# Antibody Fv variants against a helix-turn-helix regulator

The target was a helix-turn-helix transcriptional regulator from Pseudomonadaceae.

Target sequence: MHTTTSLQDLPRQATGLAQLMTFGEVCSLMRKSRSGLYKLMASDSTFPKPVKDGAARSSRAFFVASEIATYQDAKLAGRAAA

Starting Fv, numbered sequentially along each chain: VH: QVQLQESGPGLVKPSETLSLTCTVSGFSVSSYSNHWVRQAPGKGLEWLGVIDYEGDTHYNTPFTSRLTISVDTSKNQFSLKLSSVTAADTAVYYCARTEGSYLSHWGQGTLVTVSS VL: EIVLTQSPDFQSVTPKEKVTITCRASQSVHLFLHWYQQKPDQSPKLLIKHASTLLSGIPSRFSGSGSGTDFTLTINSLEAEDAATYYCQQILSSPHTFGQGTKLEIK

Predicted starting complex, target first:
């Protein structure tokens, strides 16, 4: 079960400057299939958690672009340090 | 220190295959995504394609039928083959490595001329 | 395919003045827009990653701003050494694309 944050709960500074990515856009950026991305999210607890555009179960989940960028940079730093 | 160096013939005849190799040092070729970018004389940068650290390739649309990017981990190299070349393929060819998703390190480039 | 359109194509500028170069994406690239500098006969050099993050060693007169579809590279007080061609690049989706370039020359 994923814990998600509503867009309305984010600080205005974060949401006013935040860019939201769809699941498919994250797949494209990360070069993962949808199932591959789900596997990554399940296996790596540091992967950014999605946010929802509403409280309903059917509301779409989005990712904060800056969190995705930070995640990628952190994983590369870990690889370089090893 | 991180270094990338392109090598290959400077002259290729029309209809033949352009073949280039990028030799990398200071990192393992299989640990990063590696790209080919070219620049025709007096023109802008054109992304050709990438081979990522999982070995998957992605090519720019005009090149999908002519371009092959491959890696040789034992030699710490990755390569470009572009088939059926014409004068329009005359360019400086660069290899480059991403840091994440941006091209942080570049080779010096090598000019390839396609001419009879 | 995401098309990046830079403006202007060419600009002749006076040292110490502010220079602004724009990059417009045909669809949102969020923050995944990067800026490169290429001096004559040299390889491109990464200046700014993720729209606004300066790379280590890049002079503070360079800055980047924008998100989504509209991006700006600013040189706040132009130096003679900044004469170069500048490219934006997106990496959100394949094919990765560059803008057509903006050439800056010193008057």
């Amino acid at each position: 079960m994923h814990t998600t944050t509503s867009l309305q709960d984010l600080p205005r500074q974060a949401t006013g400057l935040a860019q939201l990515m769809t699941f498919g856009e994250v797949c494209s950026l990360m070069r993962k299939s949808r199932s591959g991305l789900y596997k990554l999210m399940a296996s790596d607890s540091t992967f950014p958690k999605p946010v929802k555009d509403g409280a309903a179960r059917s509301s779409r989940a989005f990712f904060v672009a800056s969190e995705i960028a930070t995640y990628q940079d952190a994983k590369l730093a870990g690889r370089a340090a090893a | 220190q991180v270094q990338l160096q392109e090598s290959g013939p400077g002259l290729v005849k029309p209809s033949e295959t352009l073949s280039l190799t990028c030799t990398v040092s200071g990192f393992s070729v299989s640990s990063y995504s590696n790209h080919w970018v070219r620049q025709a004389p007096g023109k802008g940068l054109e992304w050709l394609g990438v081979i990522d650290y999982e070995g998957d390739t992605h090519y720019n649309t005009p090149f999908t039928s002519r371009l092959t990017i491959s890696v040789d981990t034992s030699k710490n190299q990755f390569s470009l083959k572009l088939s059926s070349v014409t004068a329009a393929d005359t360019a400086v060819y660069y290899c480059a490595r991403t840091e994440g998703s941006y091209l942080s390190h570049w080779g010096q480039g090598t000019l390839v001329t396609v001419s009879s | 395919e995401i098309v990046l359109t830079q403006s202007p194509d060419f600009q002749s500028v006076t040292p110490k003045e502010k220079v602004t170069i724009t990059c417009r994406a045909s669809q949102s690239v969020h923050l995944f827009l990067h800026w490169y500098q290429q001096k004559p006969d040299q390889s491109p050099k990464l200046l700014i990653k993720h729209a606004s993050t300066l790379l280590s060693g890049i002079p503070s007169r360079f800055s980047g701003s924008g998100s989504g579809t509209d991006f700006t590279l600013t040189i706040n007080s132009l130096e003679a050494e900044d004469a170069a061609t500048y490219y934006c690049q997106q990496i959100l989706s394949s094919p990765h694309t560059f803008g057509q370039g903006t050439k800056l020359e010193i008057k």

All structures and binding changes were predicted by a computational model, and none was measured.

## Heavy T98S

The heavy T98S mutation was predicted to be harmless but brought no gain, so the starting design stood. Neither threonine nor the smaller serine at this CDR-H3 position made lasting contact with the target.

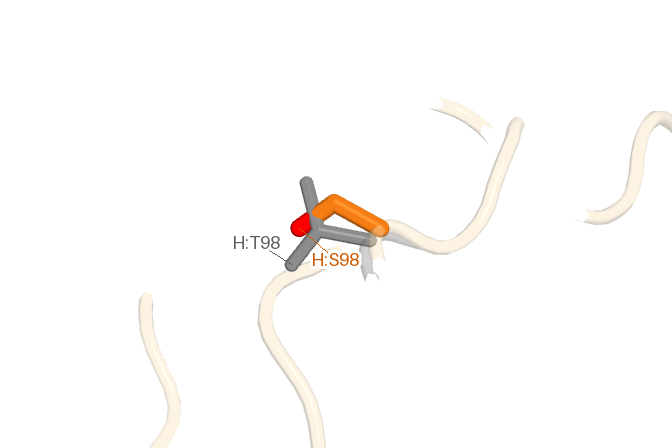
Heavy T98S, with the old side chain gray and the new one orange; target residues, blue in the close-ups, are too distant to appear here. Here and below, any dashes link polar atoms that lie close in one sampled model; only those that persist from model to model count as bonds in the text.

## Light S94N

Light S94N, in CDR-L3, left the score about level and was not kept. Serine had grazed target Ser28, whereas asparagine grazed target Arg31. Elsewhere, the salt bridge from heavy Glu54 to target Lys32 disappeared without evident net cost.

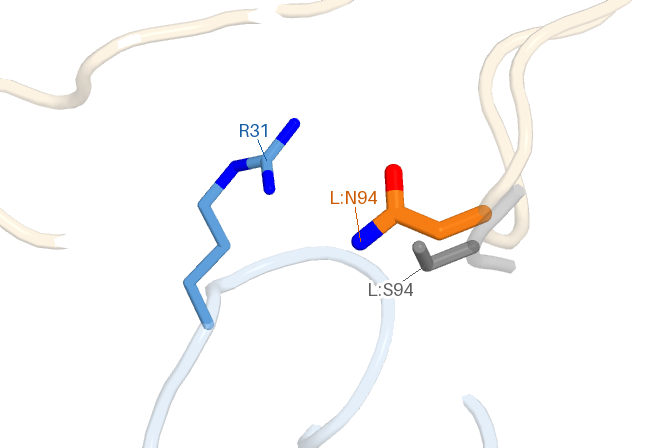
Light S94N with target Arg31.

## Light H50Y

The light H50Y variant was neutral by the score and was set aside. In CDR-L2, His50 had rested against target Ala69. Tyrosine kept that contact, reached target Asp73, and hydrogen-bonded to both it and target Gln72. The new bonds may only have repaid the cost of removing water from these polar groups.

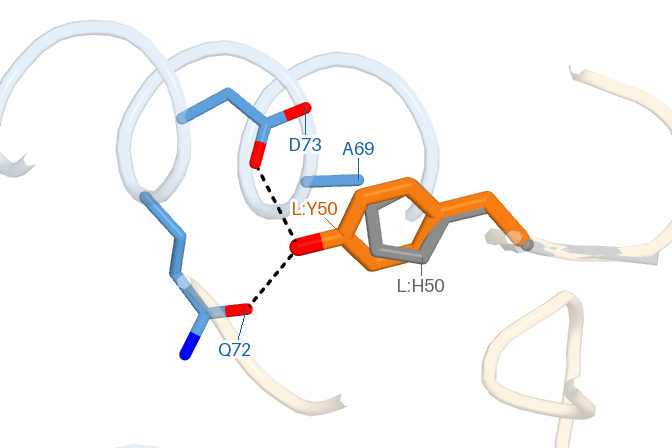
Light H50Y with target Ala69, Gln72 and Asp73.

## Light L92P

Light L92P gave a predicted loss and was dropped. This CDR-L3 position made a backbone hydrogen bond to target Ser28 with either residue, so the contacts did not explain the result. Proline restricts backbone geometry and may have strained the loop.

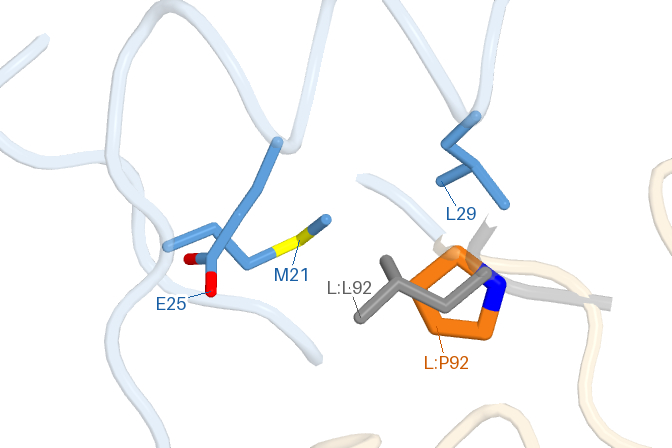
Light L92P with target Met21, Glu25 and Leu29.

## Light L31I

Light L31I was predicted to be helpful, and the variant became the best design so far. In CDR-L1, leucine had lain against target Gln19, in a loop, and target Ala65 and Ser66, in a helix. Isoleucine kept only the helix contacts. With no contact added, the benefit may have come from shape: isoleucine branches nearer the backbone and perhaps fitted the helix more comfortably.

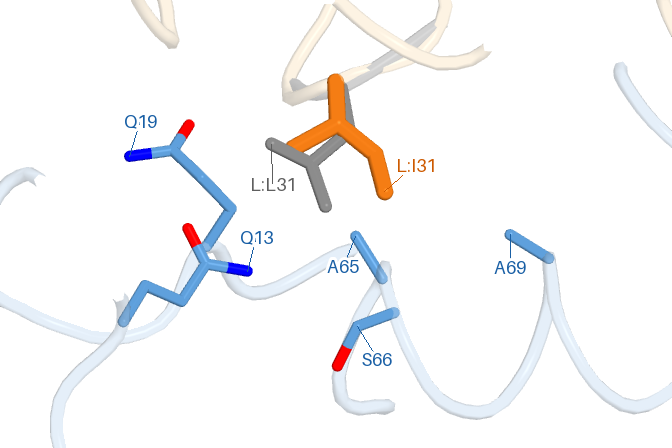
Light L31I with target Gln13, Gln19, Ala65, Ser66 and Ala69.

## Light H30L

A large predicted loss followed light H30L, and histidine was retained. This CDR-L1 residue had nestled against target Gln19, Met21 and Glu25, hydrogen-bonding to Glu25 and to the backbone of target Leu20. Leucine still touched Gln19 and Met21, but its hydrocarbon side chain could form neither bond. The site appeared to need a polar partner as well as bulk.

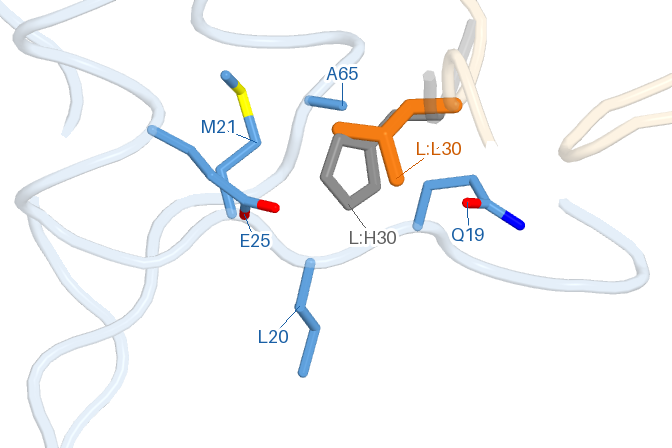
Light H30L with target Gln19, Leu20, Met21, Glu25 and Ala65.

## Light I31V

By the score, light I31V was far inferior to the best design so far, so isoleucine stayed. Valine held the contact with target Ala65 but lost target Ser66. It branches like isoleucine but is a carbon shorter, which suggested that reach mattered along with branching.

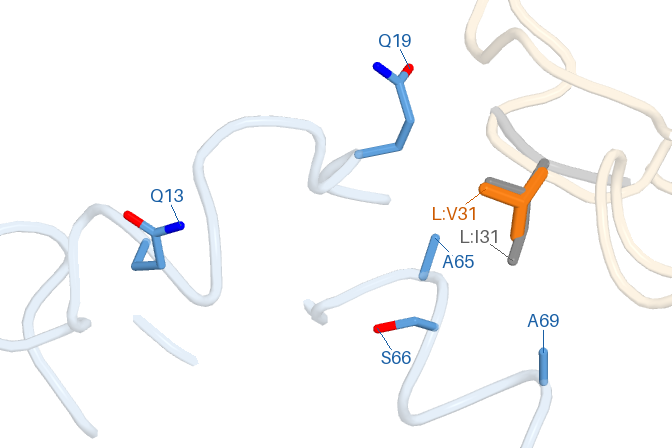
Light I31V with target Gln13, Gln19, Ala65, Ser66 and Ala69.

## Light H50V

Light H50V was predicted to be harmful and was discarded. Where histidine had leaned on target Ala69, valine only brushed it. Since tyrosine had been tolerated here, a ring probably covered this small helical residue in a way that a short, branched side chain could not.

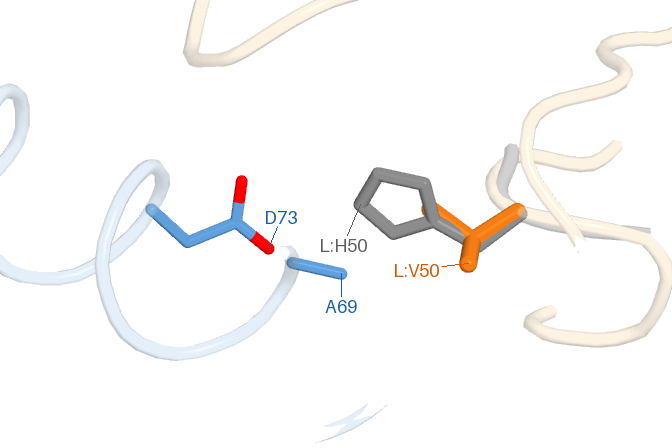
Light H50V with target Ala69 and Asp73.

## Heavy Y53D

Heavy Y53D, in CDR-H2, made little predicted difference and was not adopted. In the best design so far, Tyr53 only skimmed target Lys32 and Arg79. Aspartate formed a salt bridge with Arg79, while heavy Glu99 came to rest on target Leu76. Water competes for surface charges, which may explain why the new pairing brought no net benefit.

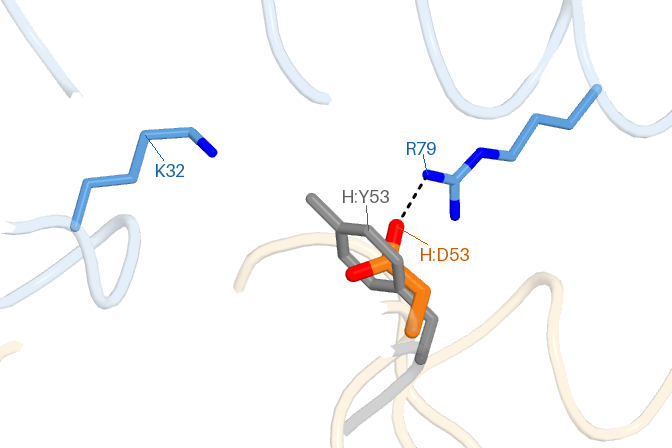
Heavy Y53D with target Lys32 and Arg79.

## Light H96D

Light H96D produced a predicted gain and joined light L31I in the best design so far. Histidine at this CDR-L3 position had made no stable contact, whereas aspartate formed a salt bridge with Arg31 in a target loop. Giving an idle position a complementary charge was the likely benefit. Elsewhere, light Phe32 picked up contact with target Ile68, and light His30 lost its hydrogen bond to the target Leu20 backbone.

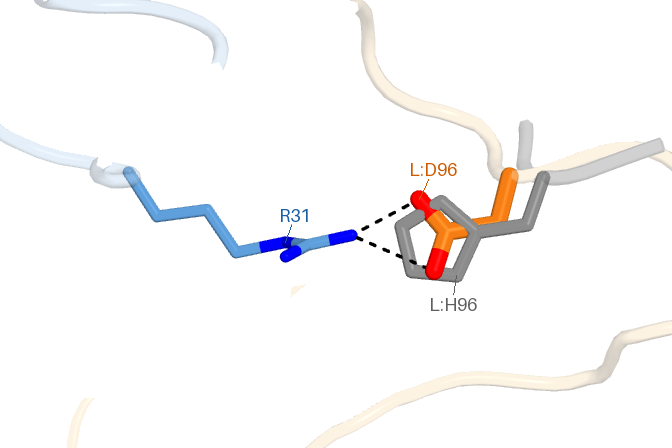
Light H96D with target Arg31.

## Light F32D

Light F32D was predicted to be very harmful and was rejected. From CDR-L1, phenylalanine had covered a hydrophobic patch formed by target Met21, Leu29, Ala65, Ile68 and Ala69. The aspartate variant could not be positioned reliably, so its contacts were unknown. A small, charged side chain was presumably a poor substitute for an aromatic ring on so nonpolar a surface.

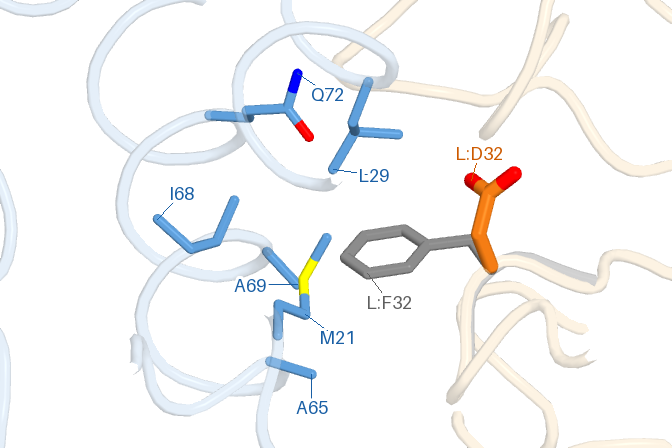
Light F32D with target Met21, Leu29, Ala65, Ile68, Ala69 and Gln72.

## Light I31F

The light I31F variant scored as inferior and was not kept. Phenylalanine preserved isoleucine's contacts with target Ala65 and Ser66 and added target Gln19 and Ala69. Light Ser94 also gained a backbone hydrogen bond to target Ser28. However, light Phe32 lost its packing against target Ile68, as did light Ser67 against target Gln19. The larger ring may have won its contacts at its neighbours' expense.

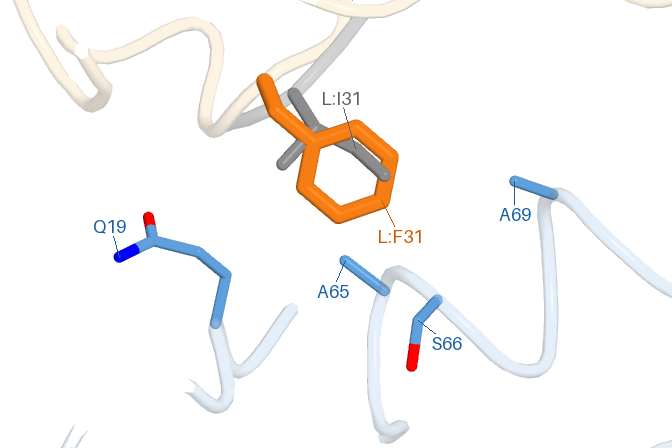
Light I31F with target Gln19, Ala65, Ser66 and Ala69.

## Light K49S

The framework mutation light K49S was predicted to be harmless, though it was not carried forward. Lysine's salt bridge with target Asp73 vanished, and serine found no regular partner. Heavy Tyr102 also lost its hydrogen bond to Asp73, and heavy Tyr32 its contact with target Leu76. These interactions apparently contributed little on balance.

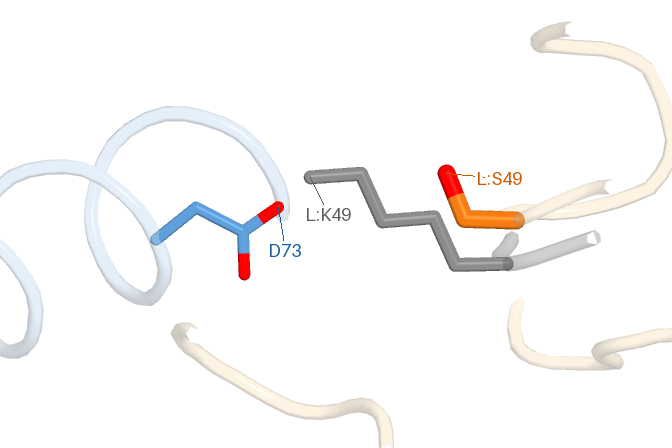
Light K49S with target Asp73.

## Light I31V alongside light Asp96

Repeated with light Asp96 in place, light I31V again gave a large predicted loss, and isoleucine remained. Its packing against target Ala65 and Ser66 gave way to valine's glancing contacts with target Gln19 and Ala65. Light His30 gained contact with Ala65, while heavy Ser31 lost its backbone hydrogen bond to target Arg79. In both settings, valine seemed too short.

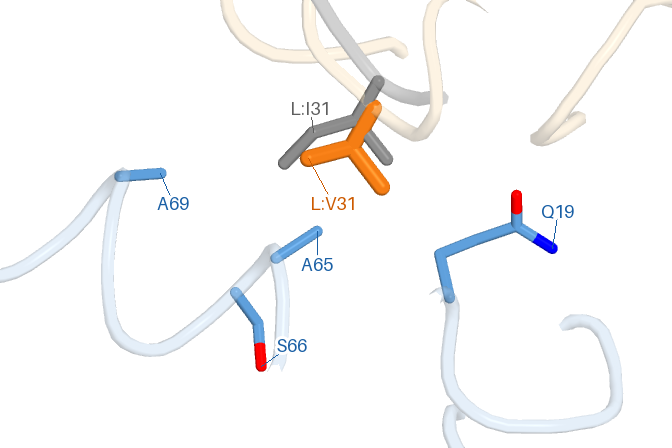
Light I31V with target Gln19, Ala65, Ser66 and Ala69.

## Light I91T

Light I91T, in CDR-L3, was superior by the score and was kept. Isoleucine and threonine each only grazed target Leu29. Elsewhere, heavy Tyr53 settled against target Leu76, heavy Ser31 lost its backbone hydrogen bond to target Arg79, and light Phe32 parted from target Ile68. These mixed changes offered no clear explanation for the predicted gain.

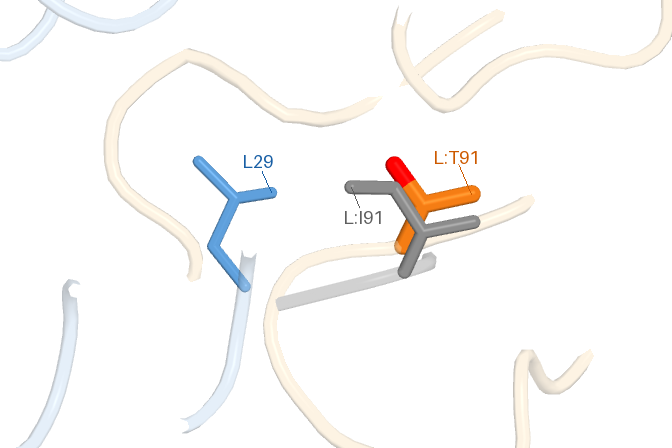
Light I91T with target Leu29.

## Light L31I, I91T and H96D together

The best design overall carried light L31I, I91T and H96D. It was far superior to the start by the score, and its interface was predicted with confidence.

Final sequence: VH: QVQLQESGPGLVKPSETLSLTCTVSGFSVSSYSNHWVRQAPGKGLEWLGVIDYEGDTHYNTPFTSRLTISVDTSKNQFSLKLSSVTAADTAVYYCARTEGSYLSHWGQGTLVTVSS VL: EIVLTQSPDFQSVTPKEKVTITCRASQSVHIFLHWYQQKPDQSPKLLIKHASTLLSGIPSRFSGSGSGTDFTLTINSLEAEDAATYYCQQTLSSPDTFGQGTKLEIK

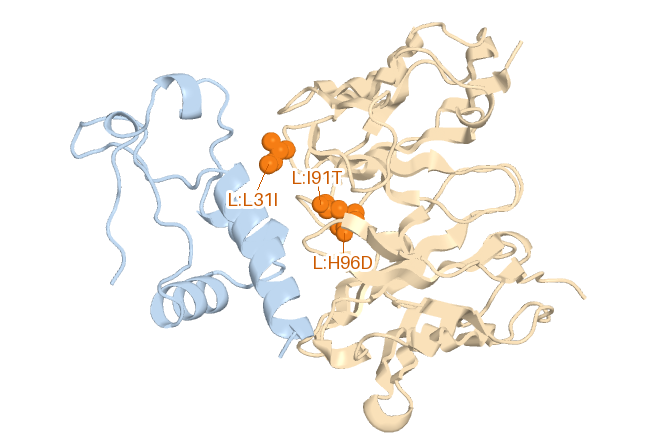
The final complex, with the target pale blue, the binder pale orange and the side chains of light L31I, I91T and H96D as orange spheres.

## What the target wanted from a binder

The predictions placed most weight on CDR-L1. They favored a hydrogen-bonding histidine at light 30 beside target Glu25, isoleucine at light 31 against target Ala65 and Ser66, and phenylalanine at light 32 over the hydrophobic patch around target Met21, Leu29 and Ala69. They also favored a ring at light 50 against target Ala69, aspartate at light 96 opposite target Arg31 and, for less evident reasons, threonine at light 91.

The changes to avoid, by the score, were leucine at light 30, a shorter or bulkier side chain at light 31, aspartate at light 32, valine at light 50 and proline at light 92. Extra polar bonds to target Gln72, Asp73 and Arg79 brought no predicted advantage, so the placement and fit of a contact appeared to matter more than simply adding another.